The target is an aldehyde-activating protein from Pseudomonadota, possibly a single domain of it.

Target sequence: MPVGELRSFDGGCHCGAIAYTYTTTLPPARWPVRLCQCSFCRGHGMRATSDPSGELQFRFERSEFLRRYRFALRTADFLVCKECGIYVGAVLLSGRGAQATINLNTLRNPPKGLRPGKAVSHDDESGEMRRGRRAQTWTPVVGPV

Starting minibinder sequence: QFYPKGAPMNPAQRALLERQLRRLEARGSGMSRKSRRRLAAFVRRQARYFSNTPENRRLFARLFRALAS

Backbone model:
Amino acid sequence: MPVGELRSFDGGCHCGAIAYTYTTTLPPARWPVRLCQCSFCRGHGMRATSDPSGELQFRFERSEFLRRYRFALRTADFLVCKECGIYVGAVLLSGRGAQATINLNTLRNPPKGLRPGKAVSHDDESGEMRRGRRAQTWTPVVGPV
Amino acid sequence: QFYPKGAPMNPAQRALLERQLRRLEARGSGMSRKSRRRLAAFVRRQARYFSNTPENRRLFARLFRALAS
């Protein structure tokens, strides 16, 4: 795979109400694979990925099925489909833009060579620390959120 | 729905765009027509996303010029 080549990956919830296109130059072997250990994320068995130099474009095909769930410190919107129950990813909004992470399990055609994943926990972070970390590591969102 | 307003460009984003500029300016780059179109679309979206600082405007002007040639 050529270094620096842009690749786009489509994904979304099972019923298609919440969809996205994730664009990155990272080869699949270099994608972070984070197994967040908070109770919400464990309950979904989710795997998170992001690229701060990449791009996410969301499409809300059936916006009436979009649930923006907030919990704990309520620092991000967790995008859950009300119809099919799938957690798609989380969005952080700020005055300077939007950043997001996706649930890798929602990729329509996941690439081969993904890492097995690493457990992560952020339970001891303040809201400010959490917002700062997400802004530095999550993927810039272009367009409606 | 909230739309991003002039986001600052972080070092990783700048490095990616500068690397793409170098690829476009390289003689005999080998970039396929499909890859070039995908990059052009990406650059157009990125230009609307970032703050319009003189530095950012200069980078995007170079990118658009290289994409047009």

All structures and binding effects described here are predicted by computation, not measured in a laboratory.

Problem: Is the binder predicted to attach better after Phe2Met, a replacement in its N-terminal loop?

Solution: No, it is predicted to attach less well. Phe2 rests against the target's Leu93, Gly97 and Val145, whereas methionine finds no lasting contact. A broad, rigid ring probably covers this nonpolar patch better than a flexible chain. The starting design remains the running best.

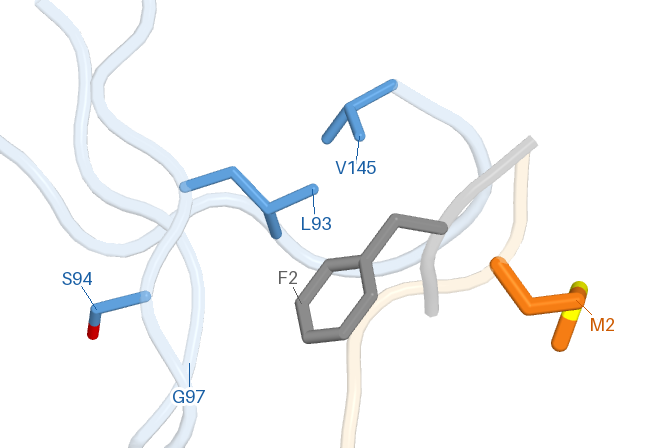
Phe2Met near the target's Leu93, Gly97 and Val145, with the old side chain gray, the new one orange and target residues blue. In every panel, a dashed line is a polar contact in that particular model; the text counts only contacts that most of the models share.

Problem: How does predicted affinity change with Arg23Lys, in the binder's first helix?

Solution: Predicted affinity falls. Arg23 donates a hydrogen bond to the backbone of the target's Gly4 and forms a salt bridge with Glu5. Lysine keeps the charge but only grazes this stretch, and the binder's Leu39 also loses contact with the target's Leu6. The cost may come from this wider loosening, so it need not mean that arginine is essential.

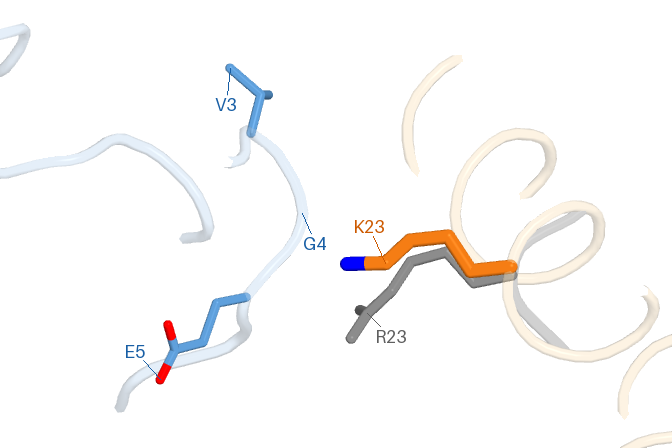
Arg23Lys beside the target's Val3, Gly4 and Glu5.

Problem: Should the design with Arg45Glu, in the second helix, bind worse than the running best?

Solution: Yes, it should bind far worse, and no reliable bound arrangement emerges. Arg45 forms a salt bridge with the target's Glu55, hydrogen-bonds to Gln57 and leans on Val142. Glutamate is shorter and oppositely charged, so it probably forfeits these interactions and repels Glu55 as well.

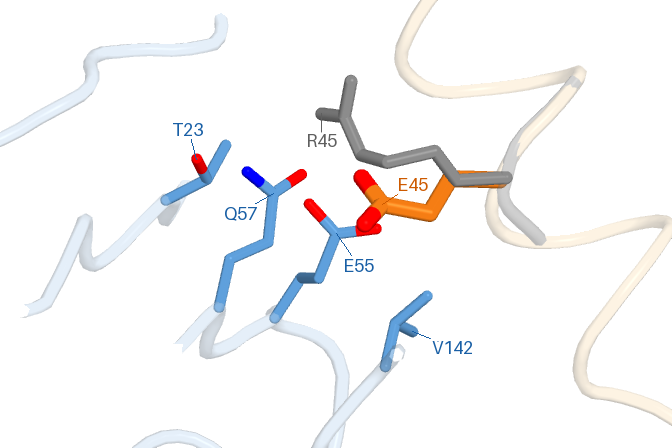
Arg45Glu laid onto the earlier design's pose, with the target's Thr23, Glu55, Gln57 and Val142.

Problem: Does Tyr3Phe, in the N-terminal loop, improve the modelled attachment?

Solution: No, modelled attachment is about as before. Tyr3 lies against the target's Gly143, which phenylalanine merely brushes. The binder's Ala7 gains a backbone hydrogen bond with the target's Arg96, while its Phe2 leaves Leu93. The hydroxyl at position 3 appears dispensable, and the replacement is not kept.

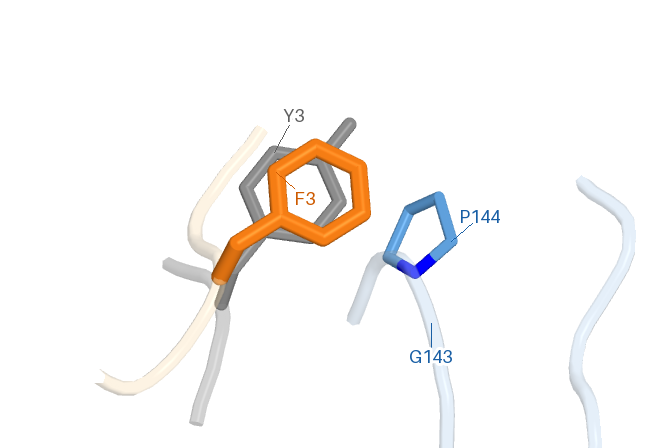
Tyr3Phe beside the target's Gly143 and Pro144.

Problem: Describe the change in predicted affinity resulting from Arg19Lys, in the first helix.

Solution: Predicted affinity holds steady. Arg19 only skims the target's Thr25, and lysine similarly skims Val3. The backbone bond between the binder's Ala7 and the target's Arg96 appears here too. Exchanging positive side chains at the edge of the interface seems to matter little, and Arg19 stays.

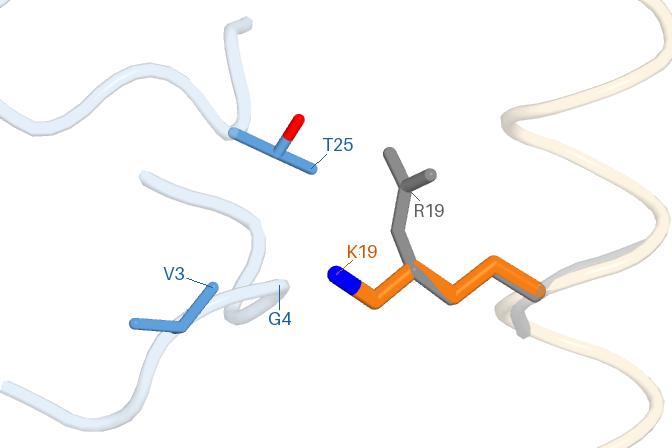
Arg19Lys with the target's Val3, Gly4 and Thr25.

Problem: Is the Arg45Tyr design expected to bind worse than the running best?

Solution: Yes, it is expected to bind far worse, and the binder cannot be placed with confidence. Tyrosine offers bulk and a hydroxyl, but cannot reproduce the salt bridge to the target's Glu55. Since both a neutral and an acidic replacement fare badly, this site likely needs arginine's positive charge, its flexible reach, or both.

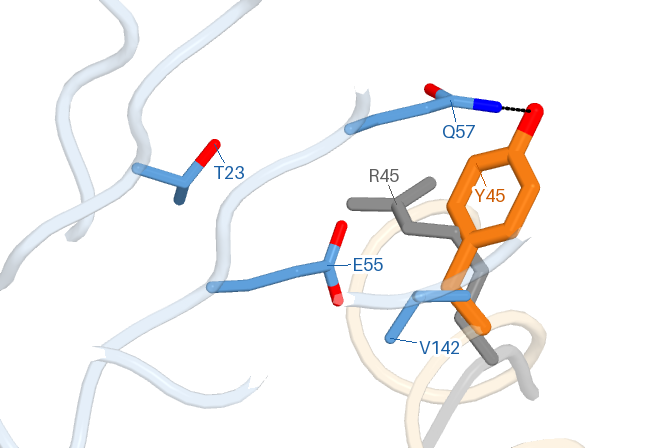
Arg45Tyr with the target's Thr23, Glu55, Gln57 and Val142.

Problem: After Leu39Gly, in the second helix, is the binder predicted to attach better?

Solution: No, it is predicted to attach much less well, with no trustworthy model of the complex. Leu39 makes a hydrophobic contact with the target's Leu6. Glycine removes that side chain and also tends to destabilize helices, and either effect could contribute.

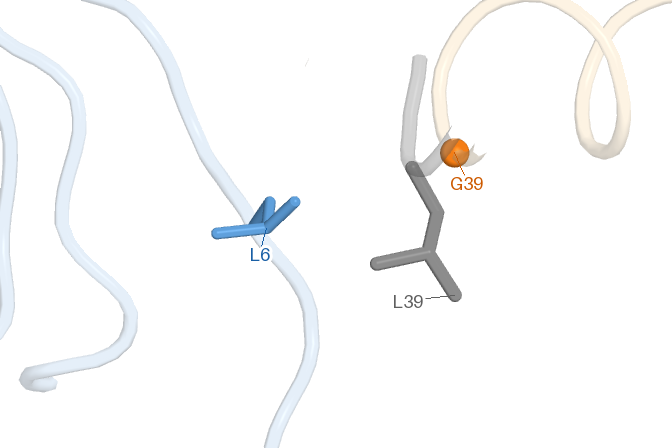
Leu39Gly laid onto the earlier design's pose, beside the target's Leu6.

Problem: What happens to predicted affinity with Leu39Met?

Solution: Predicted affinity falls. Methionine still meets the target's Leu6, but the binder's Gln20 loses its hydrogen bond to Gly4, and its Arg23 loses the salt bridge to Glu5. New contacts with the target's Val3, Ser53 and Val141 apparently do not compensate. Leucine's branched shape may seat the binder in a way that hydrophobicity alone cannot, and it stays.

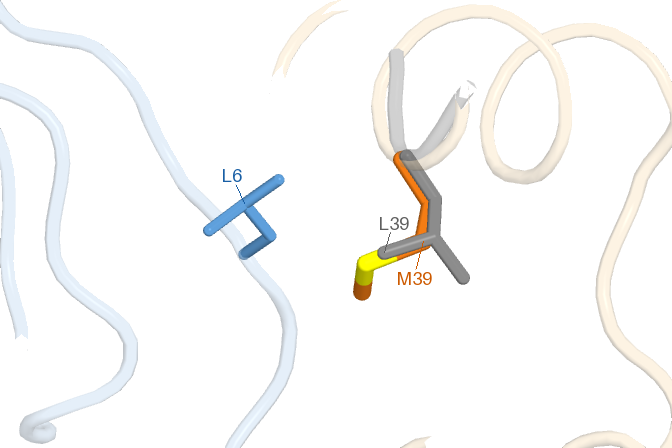
Leu39Met beside the target's Leu6.

Problem: Should Phe42Tyr, in the second helix, make the binder bind worse than the running best?

Solution: Yes, it should bind worse. Like phenylalanine, tyrosine sits against the target's Leu6, Thr23 and Glu55, and it adds a hydrogen bond to Glu55. However, the binder shifts, gaining contacts with the target's Ser53, Pro140 and Val142 while losing others with Thr25, Leu93 and Arg96. Accommodating the hydroxyl may cost more than its bond returns.

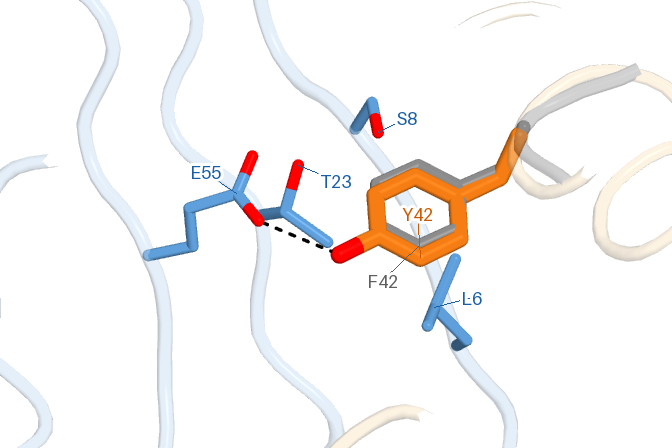
Phe42Tyr with the old binder laid onto the new pose, showing the target's Leu6, Ser8, Thr23 and Glu55.

Problem: Is attachment predicted to improve after Tyr3Leu?

Solution: No, it is predicted to stay about as before. Leucine trades tyrosine's contact with the target's Gly143 for a glancing approach to Val142 and Gly143. The binder's Phe2 also slips from Leu93, and its Arg45 from Val142, at no evident cost. Position 3 seems not to need a ring, though the running best keeps Tyr3.

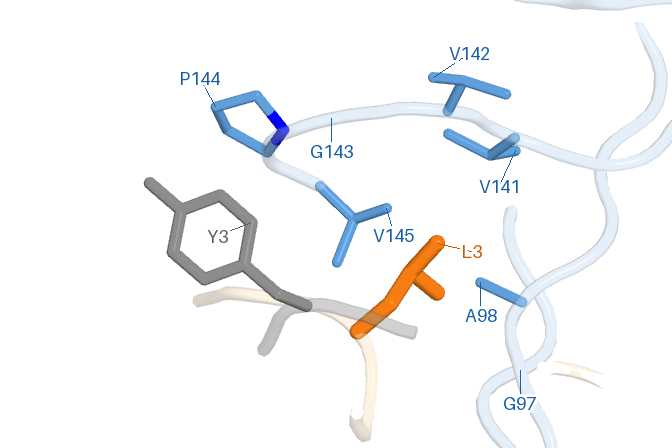
Tyr3Leu with the target's Gly97, Ala98 and the stretch from Val141 to Val145.

Problem: Describe the effect of Phe2Tyr on predicted affinity.

Solution: Predicted affinity rises, and this design becomes the running best. The ring still lies on the target's Leu93 and Val145, and the residue now hydrogen-bonds to the backbone of Gly95 and pairs backbone to backbone with Val145. The binder's Pro8 loses contact with the target's Arg96. A better-seated loop may explain the gain, though the hydroxyl's own share is uncertain.

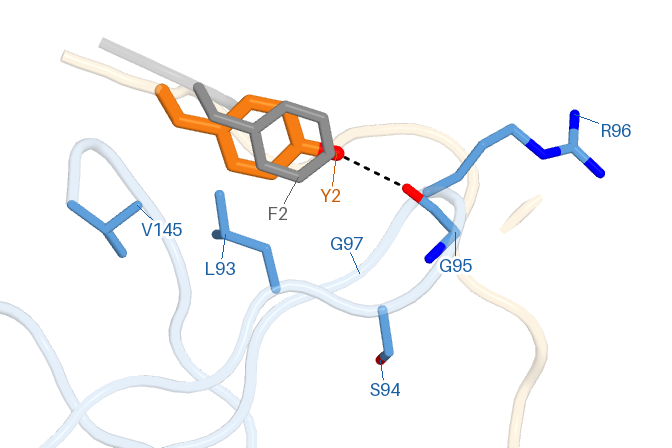
Phe2Tyr with the target's Leu93, Gly95, Gly97 and Val145.

Problem: With Tyr2 in place, should the Arg23Met design bind worse than the running best?

Solution: No, it should bind about the same. Methionine gives up arginine's bonds to the target's Gly4 and Glu5 and makes no stable contact, while the binder's Tyr2 gains a hydrogen bond to the backbone of Arg96. Arg23 is kept, but its salt bridge appears dispensable here. The contacts do not settle why lysine fared worse in the earlier design.

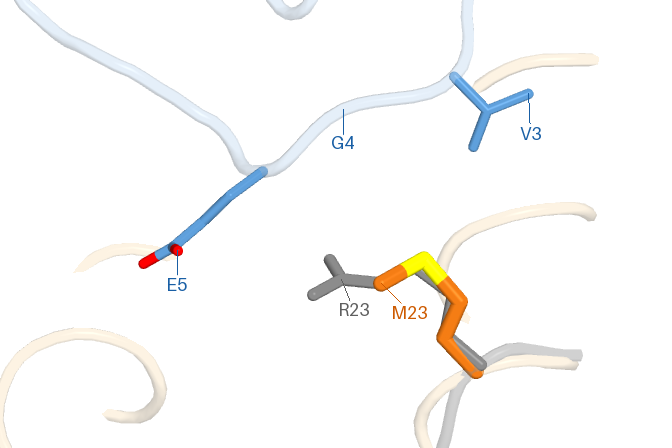
Arg23Met beside the target's Val3, Gly4 and Glu5.

Problem: Is the binder expected to attach better after Phe42Leu?

Solution: No, it is expected to attach far less well, and its position on the target becomes uncertain. Phe42 spans the target's Leu6, Thr23 and Glu55. Leucine is hydrophobic too, but probably lacks the broad, flat face to cover them. Together with the tyrosine result, this suggests a close fit for phenylalanine.

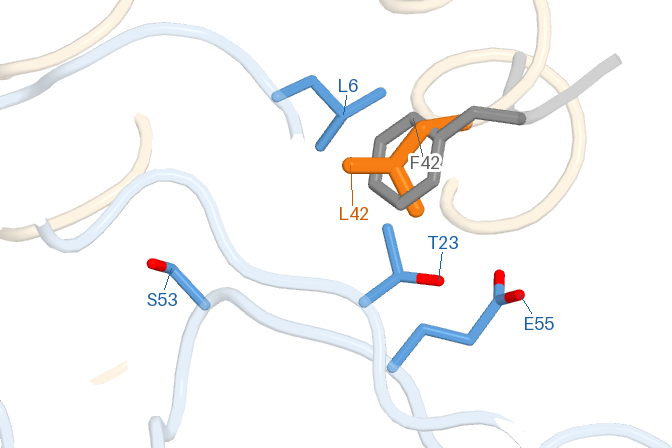
Phe42Leu with the target's Leu6, Thr23, Ser53 and Glu55.

Problem: How does predicted affinity respond to Ala7Ile, in the N-terminal loop?

Solution: Predicted affinity falls. Alanine sits lightly beside the target's Arg96 and Gly97, and isoleucine presses on Gly97. The binder's Gln13 gains a hydrogen bond to the target's Pro52, but its Tyr2 loses hold of Leu93 and Val145, including the backbone bond. The added bulk probably displaces the loop, so Ala7 stays.

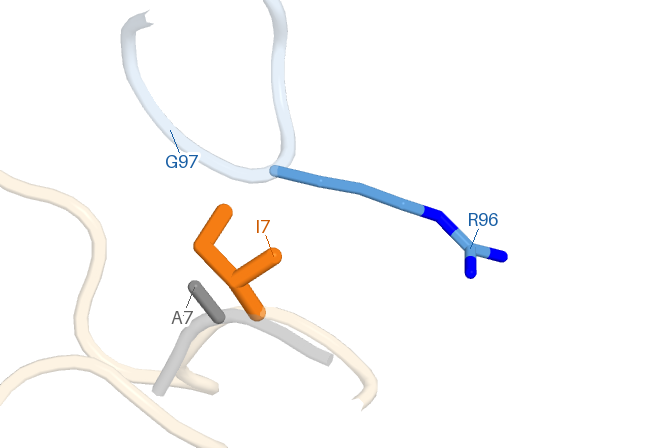
Ala7Ile beside the target's Arg96 and Gly97.

Problem: Should the design with Ser51Ala, just past the second helix, bind worse than the running best?

Solution: No, it should bind better, and it becomes the running best. Neither serine nor alanine makes a steady contact with the target, so the contacts do not explain the gain. An effect on the binder's own shape is possible.

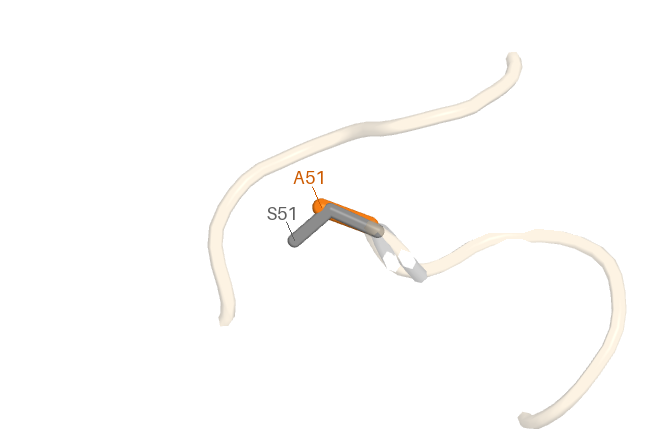
Ser51Ala, with no target residue close enough to be drawn.

Problem: With Tyr2 and Ala51 carried forward, does Phe50Tyr, at the end of the second helix, improve predicted attachment?

Solution: Yes, the binder is predicted to attach better, making this the running best. Phe50 has no lasting target contact, while tyrosine lightly reaches the target's Pro140, Val141 and Val142. The binder's Tyr49 leaves Pro140 and hydrogen-bonds to the backbone of Gly143, and its Ala7 replaces Lys5 as backbone partner of the target's Arg96. The benefit may come from these adjustments more than from Tyr50's own faint contacts.

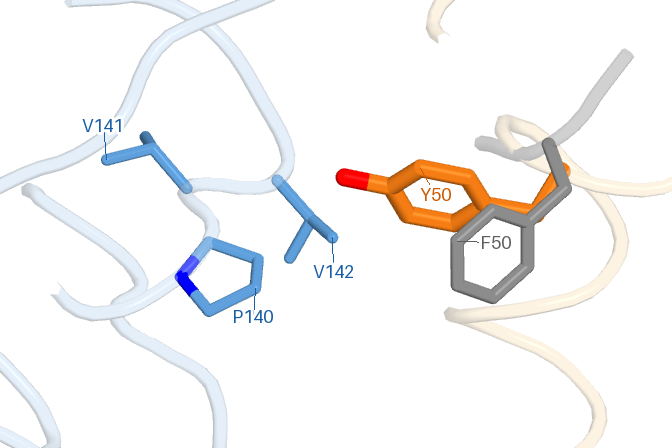
Phe50Tyr beside the target's Pro140, Val141 and Val142.

Problem: Describe the change in predicted affinity resulting from Tyr3Arg.

Solution: Predicted affinity holds steady. In the running best, Tyr3 rests on the target's Pro144, and arginine does the same. Tolerance of aromatic, aliphatic and positive side chains suggests that little depends on the chemistry here. Tyr3 is retained.

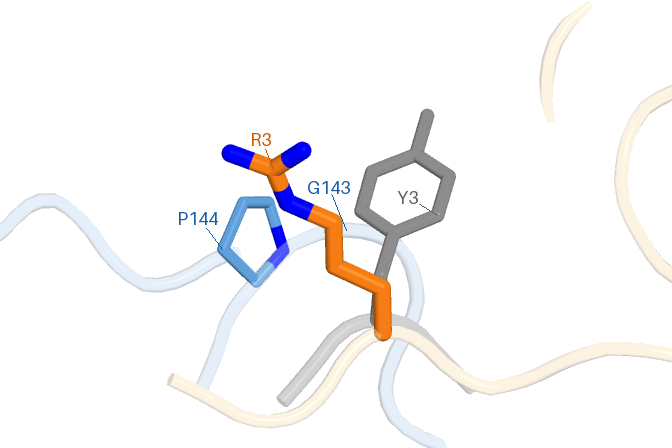
Tyr3Arg beside the target's Gly143 and Pro144.

Problem: Should the reversal Tyr2Phe now make the binder bind worse than the running best?

Solution: No, it should bind about the same. Phenylalanine loses the hydrogen bond that Tyr2 now makes to the backbone of the target's Gly97. It keeps the contacts with Leu93, Ala98 and Val145, including the backbone pairing, and also lies against Arg96 and Gly97. The binder's Lys5 takes back the Arg96 bond from Ala7. With Tyr50 and Ala51 present, the ring seems to matter more than the hydroxyl, and Tyr2 stays.

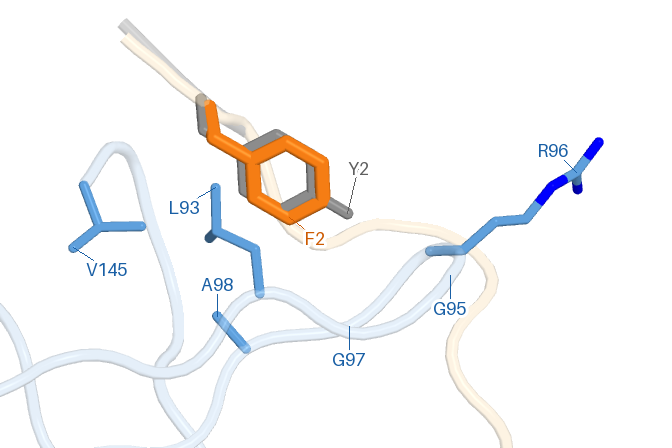
Tyr2Phe with the target's Leu93, Arg96, Gly97, Ala98 and Val145.

The best design overall carries Phe2Tyr/Phe50Tyr/Ser51Ala. It is predicted to bind far better than the starting design, with a confidently modelled interface.

Final sequence: QYYPKGAPMNPAQRALLERQLRRLEARGSGMSRKSRRRLAAFVRRQARYYANTPENRRLFARLFRALAS

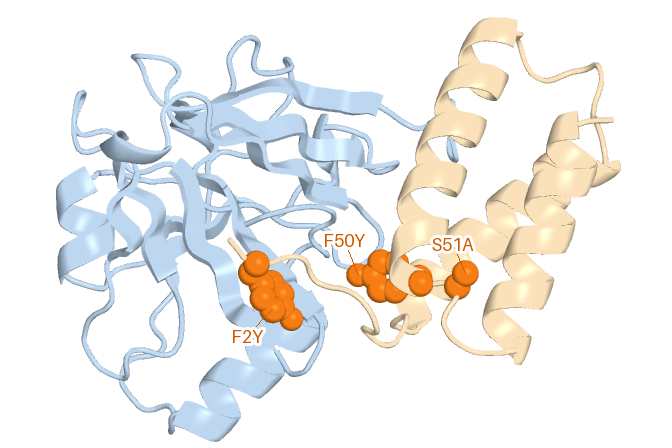
The whole final complex, with the target pale blue, the binder pale orange and side chains that differ from the start as orange spheres.

The predictions favor a binder anchored by its second helix: branched Leu39 against the target's Leu6, the plain ring of Phe42 across Leu6, Thr23 and Glu55, and long, positive Arg45 at Glu55 and Gln57. They also favor an aromatic residue at binder position 2 against the target's Leu93 and Val145, a small residue at 7, and Tyr50 with Ala51. Binder positions 3 and 19 tolerate the replacements tried, while 23 gives mixed results. The predictions argue against removing or reversing the charge at 45, reshaping 39 or 42, adding bulk at 7, methionine at 2 and lysine at 23.